Nanobody variants against an inorganic pyrophosphatase

The starting design is a nanobody that sits against a helix of its target, an inorganic pyrophosphatase from Arachidicoccus, and reaches into the neighbouring strands and loops. All structures and outcomes here are computed, not measured, with each effect drawn from a comparison of predicted interfaces.

Target sequence: MIKTTQVLHPWHGVETGKNAPEFVNCVVEIPQGSRSKYEIDKASGLLKLDRVIYSSFHYPANYGFIPQTYGDDKDPLDILIISSMTIQPMCIVEAKVIGVMQMLDGGEGDDKIIGVAANDPAINYYENIEELPKHFFSELRHFFEQYKVLEKKTVKVEEFGNKQQALGIIKEAMESYHKLFTEEK

Starting nanobody sequence: QVQLQESGGGLVQPGGSLRLSCTASESLSSFYRSGWYRQISGKERELVARIRNSRDKTDYSDSVKGRFTITRDNTKNTVYLQMNSLKRGDTAVYYCNAERFRGSEEEEIWGQGTQVTVSS

Predicted starting complex, target first:
């Protein structure tokens, strides 16, 4: 059946993927290298400029969310998508999950899933976060801990969790999404 | 061949306490979640408590909330269940379980179980 002219919301209208949680579909919000902080507007589903980052920091990887997930912060799970290329906003990218960056934003947990673009042969052979160059982790830690300093907000990157931790987080967020948005009450 | 070894079961009076231990033959970091289930005689196995590898997030059945506490110690590859204020209705075989992903498919590992009997 062909749907008529209805715009699909990226959070709800894109499936997480049949091979989740190991491979997940992601919707890119912020391309690698961007100083513009884009977010999907929850009401309209359109890409919205939230702000230009106050300092000269640029996103160290493509950044977006995993559709049909619901985290503890009442948002879809965030994902950093490692690729050899900058990826356009609103692009659906399949990512292989390799780990998680565990951090606190204002004292509350705000974990970021880490994945590699599955269709990028230059990078898709990584299986686990420990295989990434050590300097990459230094860049992630520095970016997230510092990019909000001029906004007077505190972020602490605690540690990088392994693949099993990331897969478990995704599984639970998929279950939470299902209970909240798809189960009859 | 991952093995889970339970210990700490036994006979205890109502109101008493027991601490169950479950030691894994592999690192607990290889699993995303572990927990305790129980089988009361004549009933299906039911969740008691579970703990996620990430941030030690816990989940308890309503029947044990406030009385039981699950913890894990990655350095000892052990998951613990502290059972306080035990009731006769807590009498069951308690099973340790651990879960991980092999690709996109889940794998569950179970222990052989340990008997807990609450009787005067």
């Amino acid at each position: 059946m062909i749907k008529t002219t209805q715009v699909l919301h990226p959070w709800h209208g894109v499936e997480t993927g049949k091979n989740a949680p190991e491979f997940v579909n992601c919707v890119v919000e912020i391309p690698q290298g961007s100083r513009s902080k884009y977010e999907i507007d929850k009401a309209s589903g359109l890409l919205k400029l939230d702000r230009v980052i106050y300092s000269s920091f640029h996103y160290p990887a493509n950044y977006g969310f995993i559709p049909q997930t619901y985290g503890d912060d009442k948002d879809p799970l965030d994902i950093l998508i490692i690729s050899s290329m900058t990826i356009q906003p609103m692009c659906i990218v399949e990512a292989k999950v390799i780990g998680v960056m565990q951090m606190l934003d204002g004292g509350e947990g705000d974990d970021k899933i880490i994945g590699v673009a599955a269709n990028d042969p230059a990078i898709n052979y990584y299986e686990n976060i420990e295989e990434l160059p050590k300097h990459f982790f230094s860049e992630l830690r520095h970016f997230f801990e510092q990019y909000k300093v001029l906004e007077k907000k505190t972020v602490k990157v605690e540690e990088f969790g392994n693949k099993q931790q990331a897969l478990g987080i995704i599984k639970e967020a998929m279950e939470s999404y299902h209970k909240l948005f798809t189960e009859e009450k | 061949q991952v093995q889970l070894q339970e210990s700490g079961g036994g006979l205890v009076q109502p109101g008493g306490s027991l601490r169950l231990s479950c030691t894994a033959s592999e690192s607990l970091s290889s699993f995303y979640r572990s927990g305790w289930y129980r089988q009361i005689s004549g009933k299906e196995r039911e969740l008691v408590a579970r703990i996620r590898n990430s941030r030690d997030k816990t989940d308890y059945s309503d029947s044990v909330k406030g009385r039981f506490t699950i913890t894990r110690d990655n350095t000892k590859n052990t998951v613990y269940l502290q059972m306080n204020s035990l009731k006769r209705g807590d009498t069951a075989v308690y099973y340790c379980n651990a879960e991980r992903f092999r690709g996109s498919e889940e794998e569950e590992i179970w222990g052989q179980g340990t008997q807990v009997t609450v009787s005067s």

Numbering runs sequentially along each chain, not by an antibody scheme. All three binding loops meet the target helix around Gln164 to Glu172: CDR1 through Tyr32 and Arg33, CDR2 through Arg52, Asn53 and Ser54, and CDR3 through Phe101 and Glu106. Beside the helix, the binder's Arg55 and Lys57 reach acidic target residues. Every change is made in the binder, and each variant is compared with the parent sequence, the best design up to that point.

1. Is the serine 54 to alanine variant predicted to be a tighter or a looser binder than the parent sequence? Tighter. This CDR2 serine hydrogen-bonds to target Gln102 and rests against Gln165 and Ile169; alanine keeps only the Ile169 contact. A small nonpolar group may suit that hydrophobic neighbour better, although new salt bridges, from binder Arg33 to target Glu175 and binder Arg52 to target Asp72, could also contribute. Ala54 is carried forward.

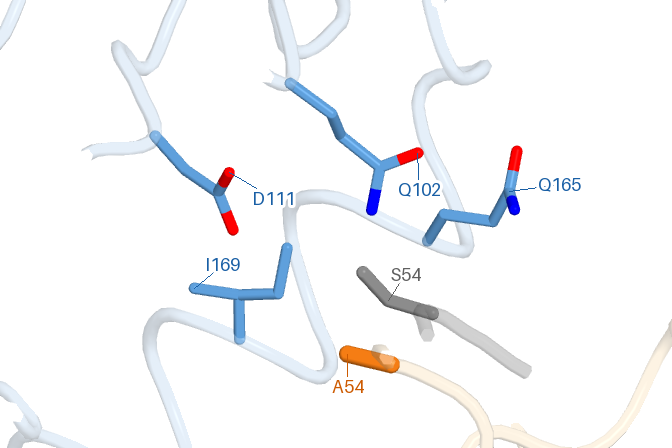
Serine 54 to alanine near target Gln102, Gln165 and Ile169, with the old side chain gray, the new one orange and target residues blue. Dashes in these pictures mark polar contacts in a single prediction; only those that persist from model to model count as bonds in the text.

2. With arginine 33 to serine and glycine 103 to leucine, is the variant expected to be a poorer binder? No, a roughly equivalent one. Position 33 in CDR1 gives up its salt bridge to target Glu175, while Leu103 in CDR3 only grazes target Glu22. The bridge seems dispensable, unless the changes offset each other. Neither is kept.

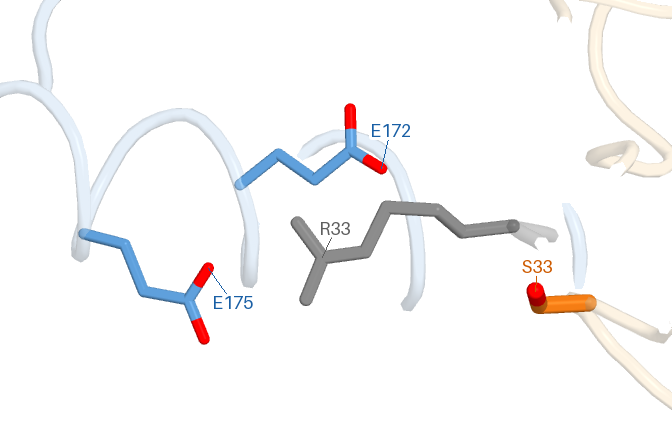
Arginine 33 to serine, with target Glu172 and Glu175.

3. After arginine 33 to asparagine and arginine 55 to isoleucine, does the modelled binder attach better? No, far less well. Asn33 has no lasting contact, and the pose shifts. In CDR2, Arg55 forms salt bridges with target Asp111 and Glu158 and hydrogen-bonds to the Met103 backbone; isoleucine trades all this for contact with Ile169. Leaving those acids unpartnered is a plausible cause, but this variant cannot separate the changes. Both are dropped.

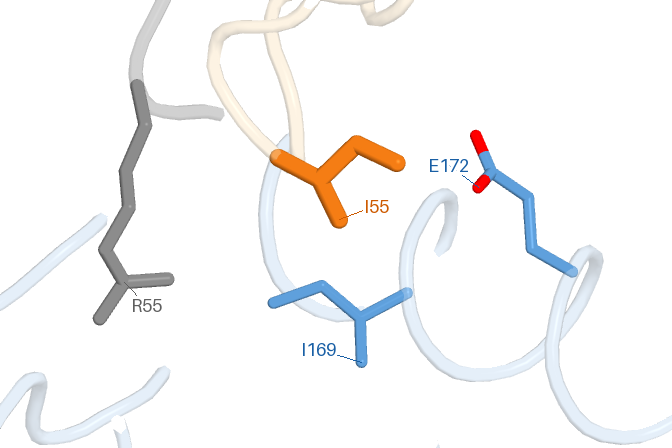
Arginine 55 to isoleucine, with the old binder laid onto the new pose and target Ile169 and Glu172 drawn.

4. Could tyrosine 32 to histidine boost predicted binding? No, it likely reduces it. The CDR1 tyrosine lies over target Gly168 and Glu172, whereas histidine keeps only Gly168. Glycine leaves an open patch on a helix, which the smaller, more polar ring probably covers less well. Tyr32 stays.

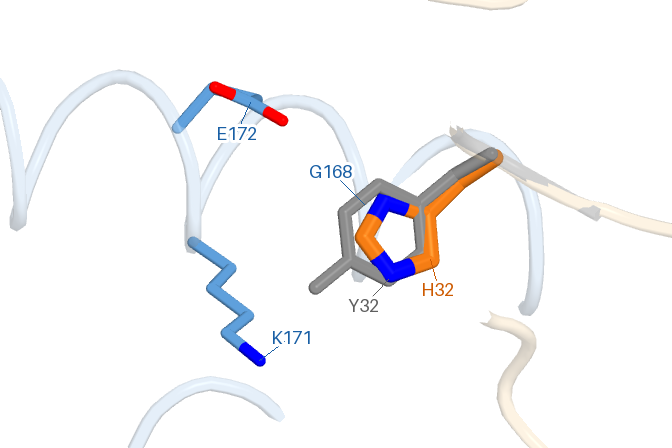
Tyrosine 32 to histidine, with target Gly168, Lys171 and Glu172.

5. How does arginine 55 to tyrosine change computed affinity? It probably lowers it. Tyrosine preserves the hydrogen bond to the target's Met103 backbone, touches Gly109 and hydrogen-bonds to Asp111, but the salt bridges to Asp111 and Glu158 are gone. Neutral contacts apparently replace a positive charge only in part. Arg55 stays.

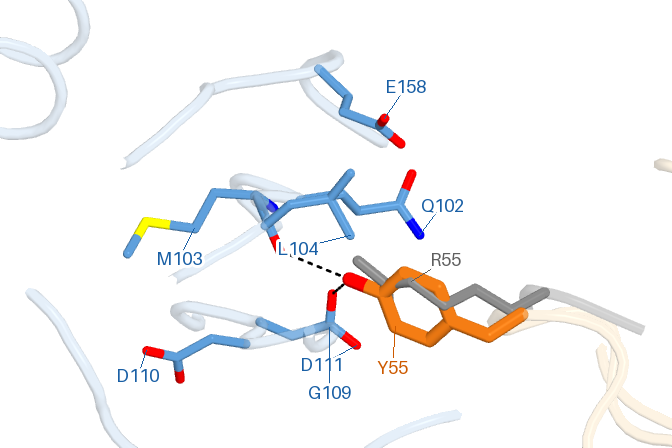
Arginine 55 to tyrosine, with target Met103, Gly109, Asp111 and Glu158.

6. Is the tyrosine 32 to arginine variant predicted to bind more tightly or more loosely? Far more loosely. Arginine lies against target Gly168 and Lys171 and even gains salt bridges to Glu172 and Glu175, so the contacts alone do not explain the loss. As with histidine, the broad tyrosine ring may be what is missing. The change is dropped.

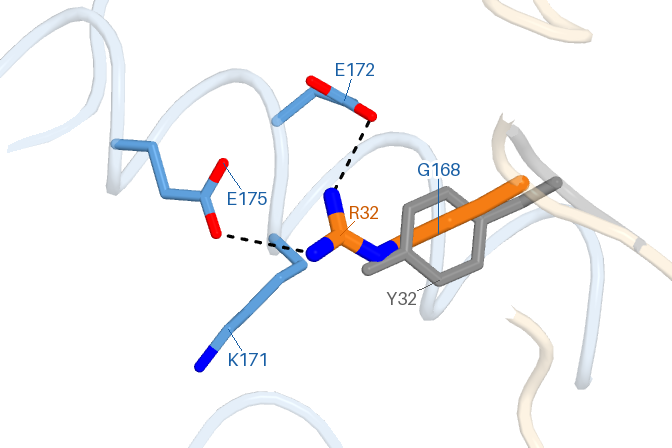
Tyrosine 32 to arginine, with target Gly168, Lys171, Glu172 and Glu175.

7. Does combining tyrosine 32 to arginine with glycine 103 to alanine give a poorer binder in the model? Yes, a much poorer one. The tyrosine's cover of target Gly168 is given up, and no reliable placement emerges from which to read new contacts. Arg32 alone is already costly, so the effect of Ala103 is unknown. Neither is kept.

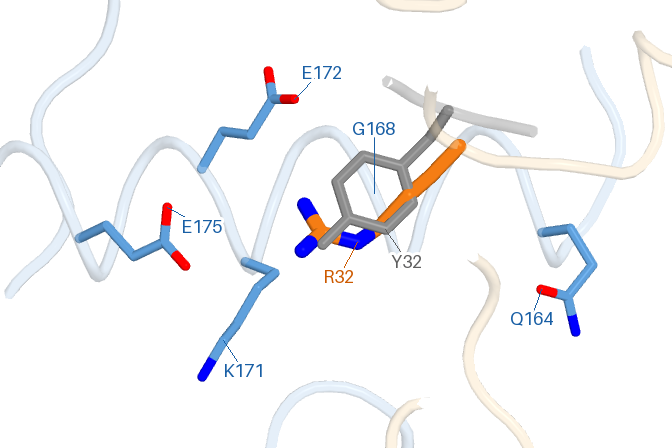
Tyrosine 32 to arginine, with target Gln164, Gly168, Lys171 and Glu172.

8. After serine 30 to asparagine and phenylalanine 101 to tyrosine, is the binder expected to attach better? Yes, it is. Like phenylalanine, Tyr101 in CDR3 nestles against target Pro21, Leu167 and Lys171; it loses Gly168 but gains a backbone hydrogen bond with Gln164. In CDR1, Asn30 brushes Gln164, where serine has no regular partner, and binder Ser29 regains a backbone hydrogen bond with target Asn162. Both loops may sit better at this end of the helix, but neither change can be credited alone. Both are carried forward.

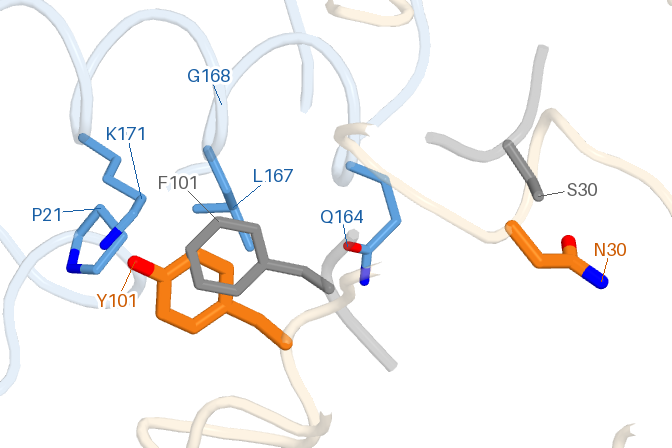
Phenylalanine 101 to tyrosine and serine 30 to asparagine, with target Pro21, Gln164, Leu167 and Lys171.

9. Could alanine 54 to proline strengthen modelled binding? No, it likely weakens it. Proline keeps alanine's contacts with target Gln165 and Ile169 and adds Gln102, which binder Arg55 stops touching. Its rigid ring may constrain the loop or crowd that arginine. Ala54 stays.

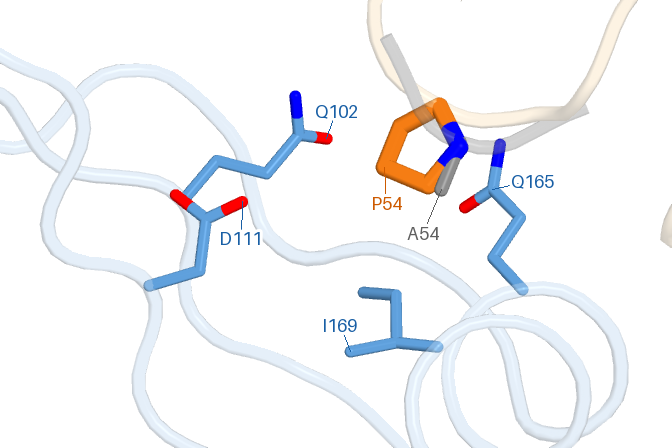
Alanine 54 to proline, with target Gln102, Gln165 and Ile169.

10. How does arginine 52 to lysine change predicted affinity? It probably leaves it about the same. Either CDR2 side chain lies against target Glu172 and forms a salt bridge with it, suggesting that a long, positive residue suffices. Binder Lys57 loses its own bridge to Glu172 without evident net cost. With no gain, Arg52 stays.

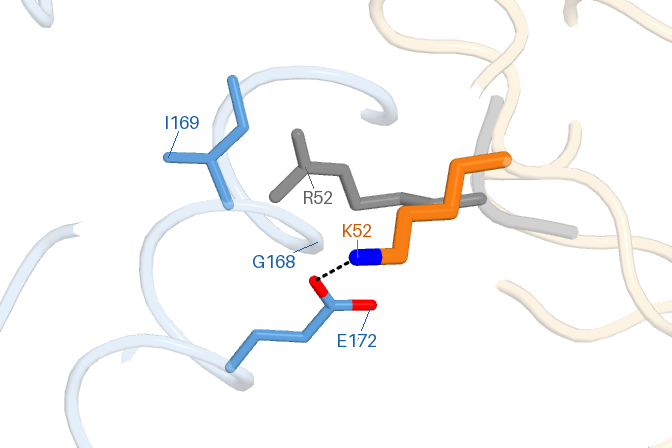
Arginine 52 to lysine, with target Ile169 and Glu172.

11. Is the tyrosine 101 to leucine variant a tighter or a looser binder in the model? Looser. Leucine retains the contacts with target Pro21, Leu167 and Lys171 and the backbone hydrogen bond with Gln164. The same partners leave the loss unexplained, though a flat aromatic ring may fill this largely nonpolar site more fully. Tyr101 stays.

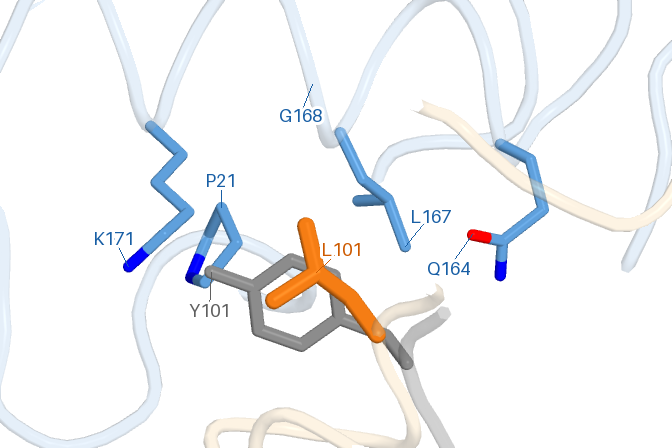
Tyrosine 101 to leucine, with target Pro21, Gln164, Leu167 and Lys171.

12. Is the phenylalanine 31 to leucine variant predicted to be a poorer binder? Yes, it is. Both side chains only skim target Gln164, so direct contacts offer little explanation. The phenylalanine may instead support the shape of CDR1, and it is retained.

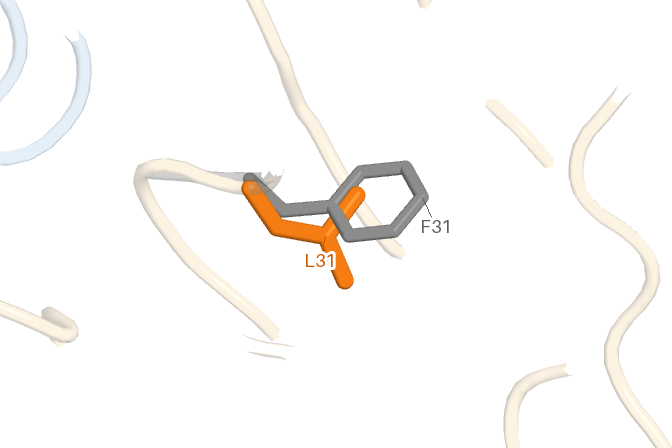
Phenylalanine 31 to leucine, with no target residue close enough to be drawn.

13. After lysine 57 to leucine and tyrosine 101 to threonine, does the modelled binder attach better? No, far less well. The model cannot place it with confidence. The changes remove both the CDR2 charge that pairs with target Asp72 and Glu172 and the CDR3 ring beside Pro21 and Leu167. Either loss could matter, and both changes are dropped.

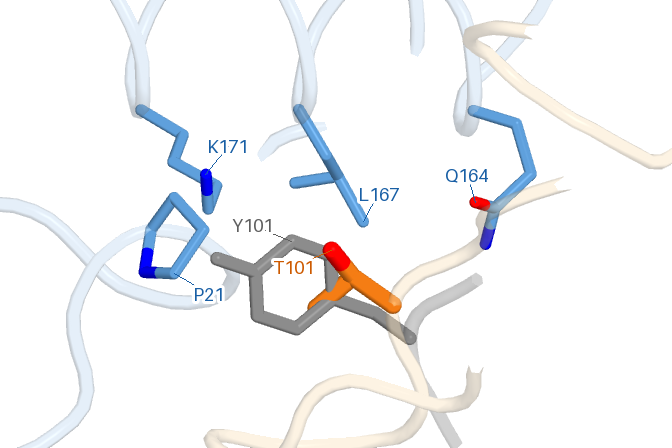
Tyrosine 101 to threonine, with target Pro21, Gln164, Leu167 and Lys171.

14. Could arginine 55 to glutamine boost computed binding? No, it likely reduces it sharply. Shorter and neutral, glutamine touches only target Gln102, losing the Asp111 and Glu158 salt bridges and the hydrogen bond to the Met103 backbone. Together with the isoleucine and tyrosine variants, this suggests that the site needs both reach and positive charge. Arg55 stays.

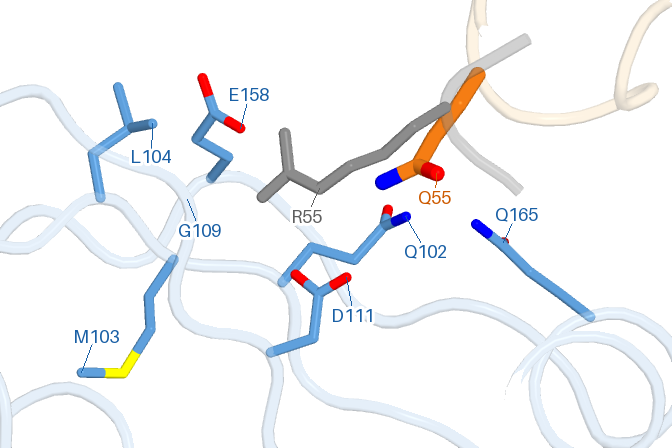
Arginine 55 to glutamine, with target Gln102, Met103, Asp111 and Glu158.

15. How does asparagine 53 to phenylalanine change predicted affinity? It probably raises it. The CDR2 asparagine rests against target Gln165, which phenylalanine touches only lightly, and no new contact accounts for the gain. An effect on the loop's own shape is possible. Phe53 is carried forward.

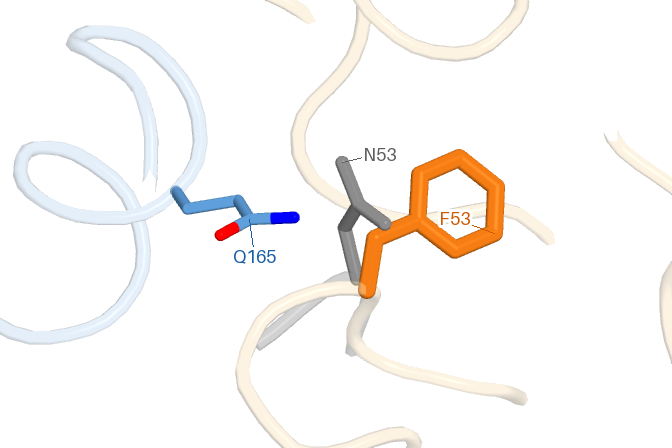
Asparagine 53 to phenylalanine, with target Gln165.

16. In this parent sequence, is arginine 52 to lysine expected to tighten or loosen binding? Neither; predicted affinity roughly matches. Lysine again preserves the close contact and salt bridge with target Glu172, while binder Lys57 again lets go of that acid. The positive residues still appear interchangeable, and Arg52 stays.

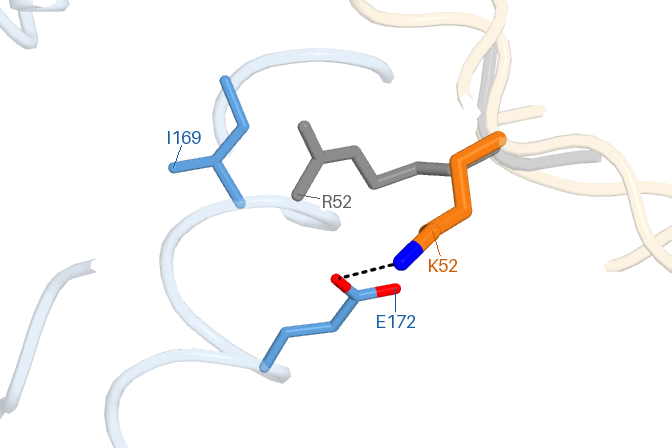
Arginine 52 to lysine, with target Ile169 and Glu172.

17. Is the phenylalanine 31 to arginine variant a poorer binder in the model? Yes, far poorer. It finds no dependable position on the target, although Phe31 makes only glancing contact with target Gln164. As with leucine, the ring may be missed as a support for CDR1, and a charge could be more disruptive still. Phe31 stays.

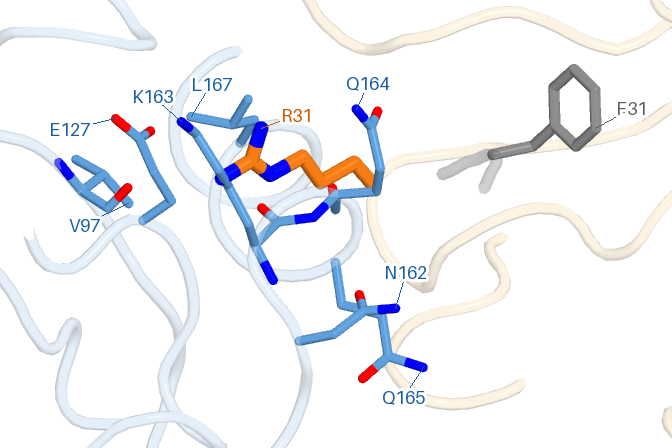
Phenylalanine 31 to arginine, with the variant laid onto the earlier design's pose near target Asn162, Lys163 and Gln164.

18. After arginine 52 to lysine and arginine 102 to isoleucine, is the binder predicted to attach better? No, about as before. Lys52 maintains the salt bridge to target Glu172, and position 102 in CDR3 has no persistent target contact with either side chain, which probably explains its tolerance. Neither change is kept.

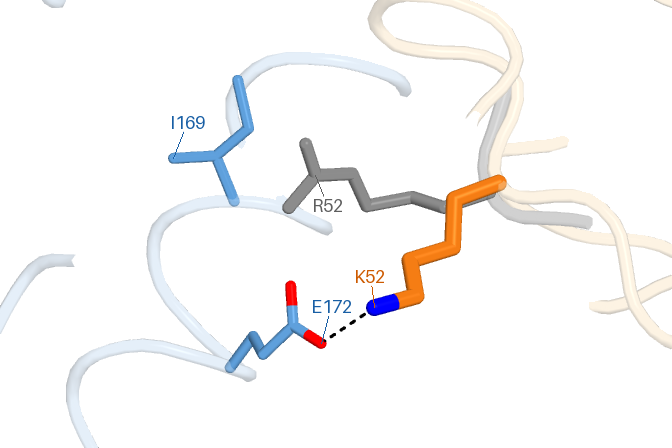
Arginine 52 to lysine, with target Ile169 and Glu172.

The best design is variant 15, which carries serine 30 to asparagine, asparagine 53 to phenylalanine, serine 54 to alanine and phenylalanine 101 to tyrosine. It is predicted to bind far better than the start, with a confidently modelled interface.

Final nanobody sequence: QVQLQESGGGLVQPGGSLRLSCTASESLSNFYRSGWYRQISGKERELVARIRFARDKTDYSDSVKGRFTITRDNTKNTVYLQMNSLKRGDTAVYYCNAERYRGSEEEEIWGQGTQVTVSS

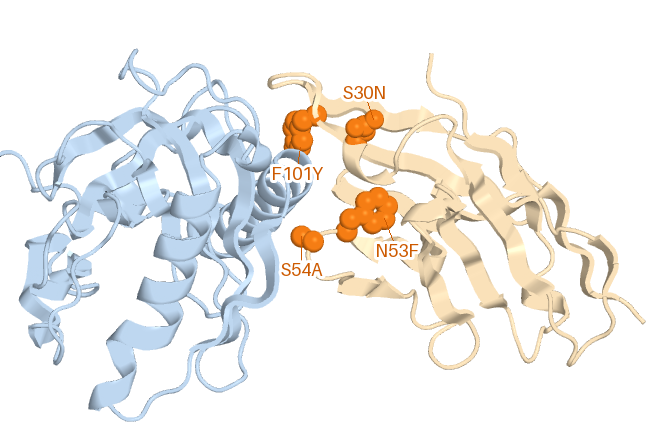
The whole final complex, with the target pale blue, the binder pale orange and the side chains that differ from the start as orange spheres.

For this target, the predictions favor aromatic cover on the helix and positive charge at selected acids. In the binder, that means tyrosine at 32 over target Gly168, an aromatic ring at 101 against Pro21, Leu167 and Lys171, and alanine at 54 beside Ile169. Position 55 does best with arginine, reaching target Asp111, Glu158 and the Met103 backbone, while 52 accepts arginine or lysine opposite Glu172. Binder Lys57 pairs with target Asp72 and Glu172, but is never tested alone. Phenylalanine is favored at 31 and 53 despite little direct contact.

The predictions argue against a neutral residue at 55, proline at 54, and replacing the rings at 31, 32 or 101 with smaller or charged side chains. As arginine at 32 shows, extra salt bridges do not guarantee better predicted binding.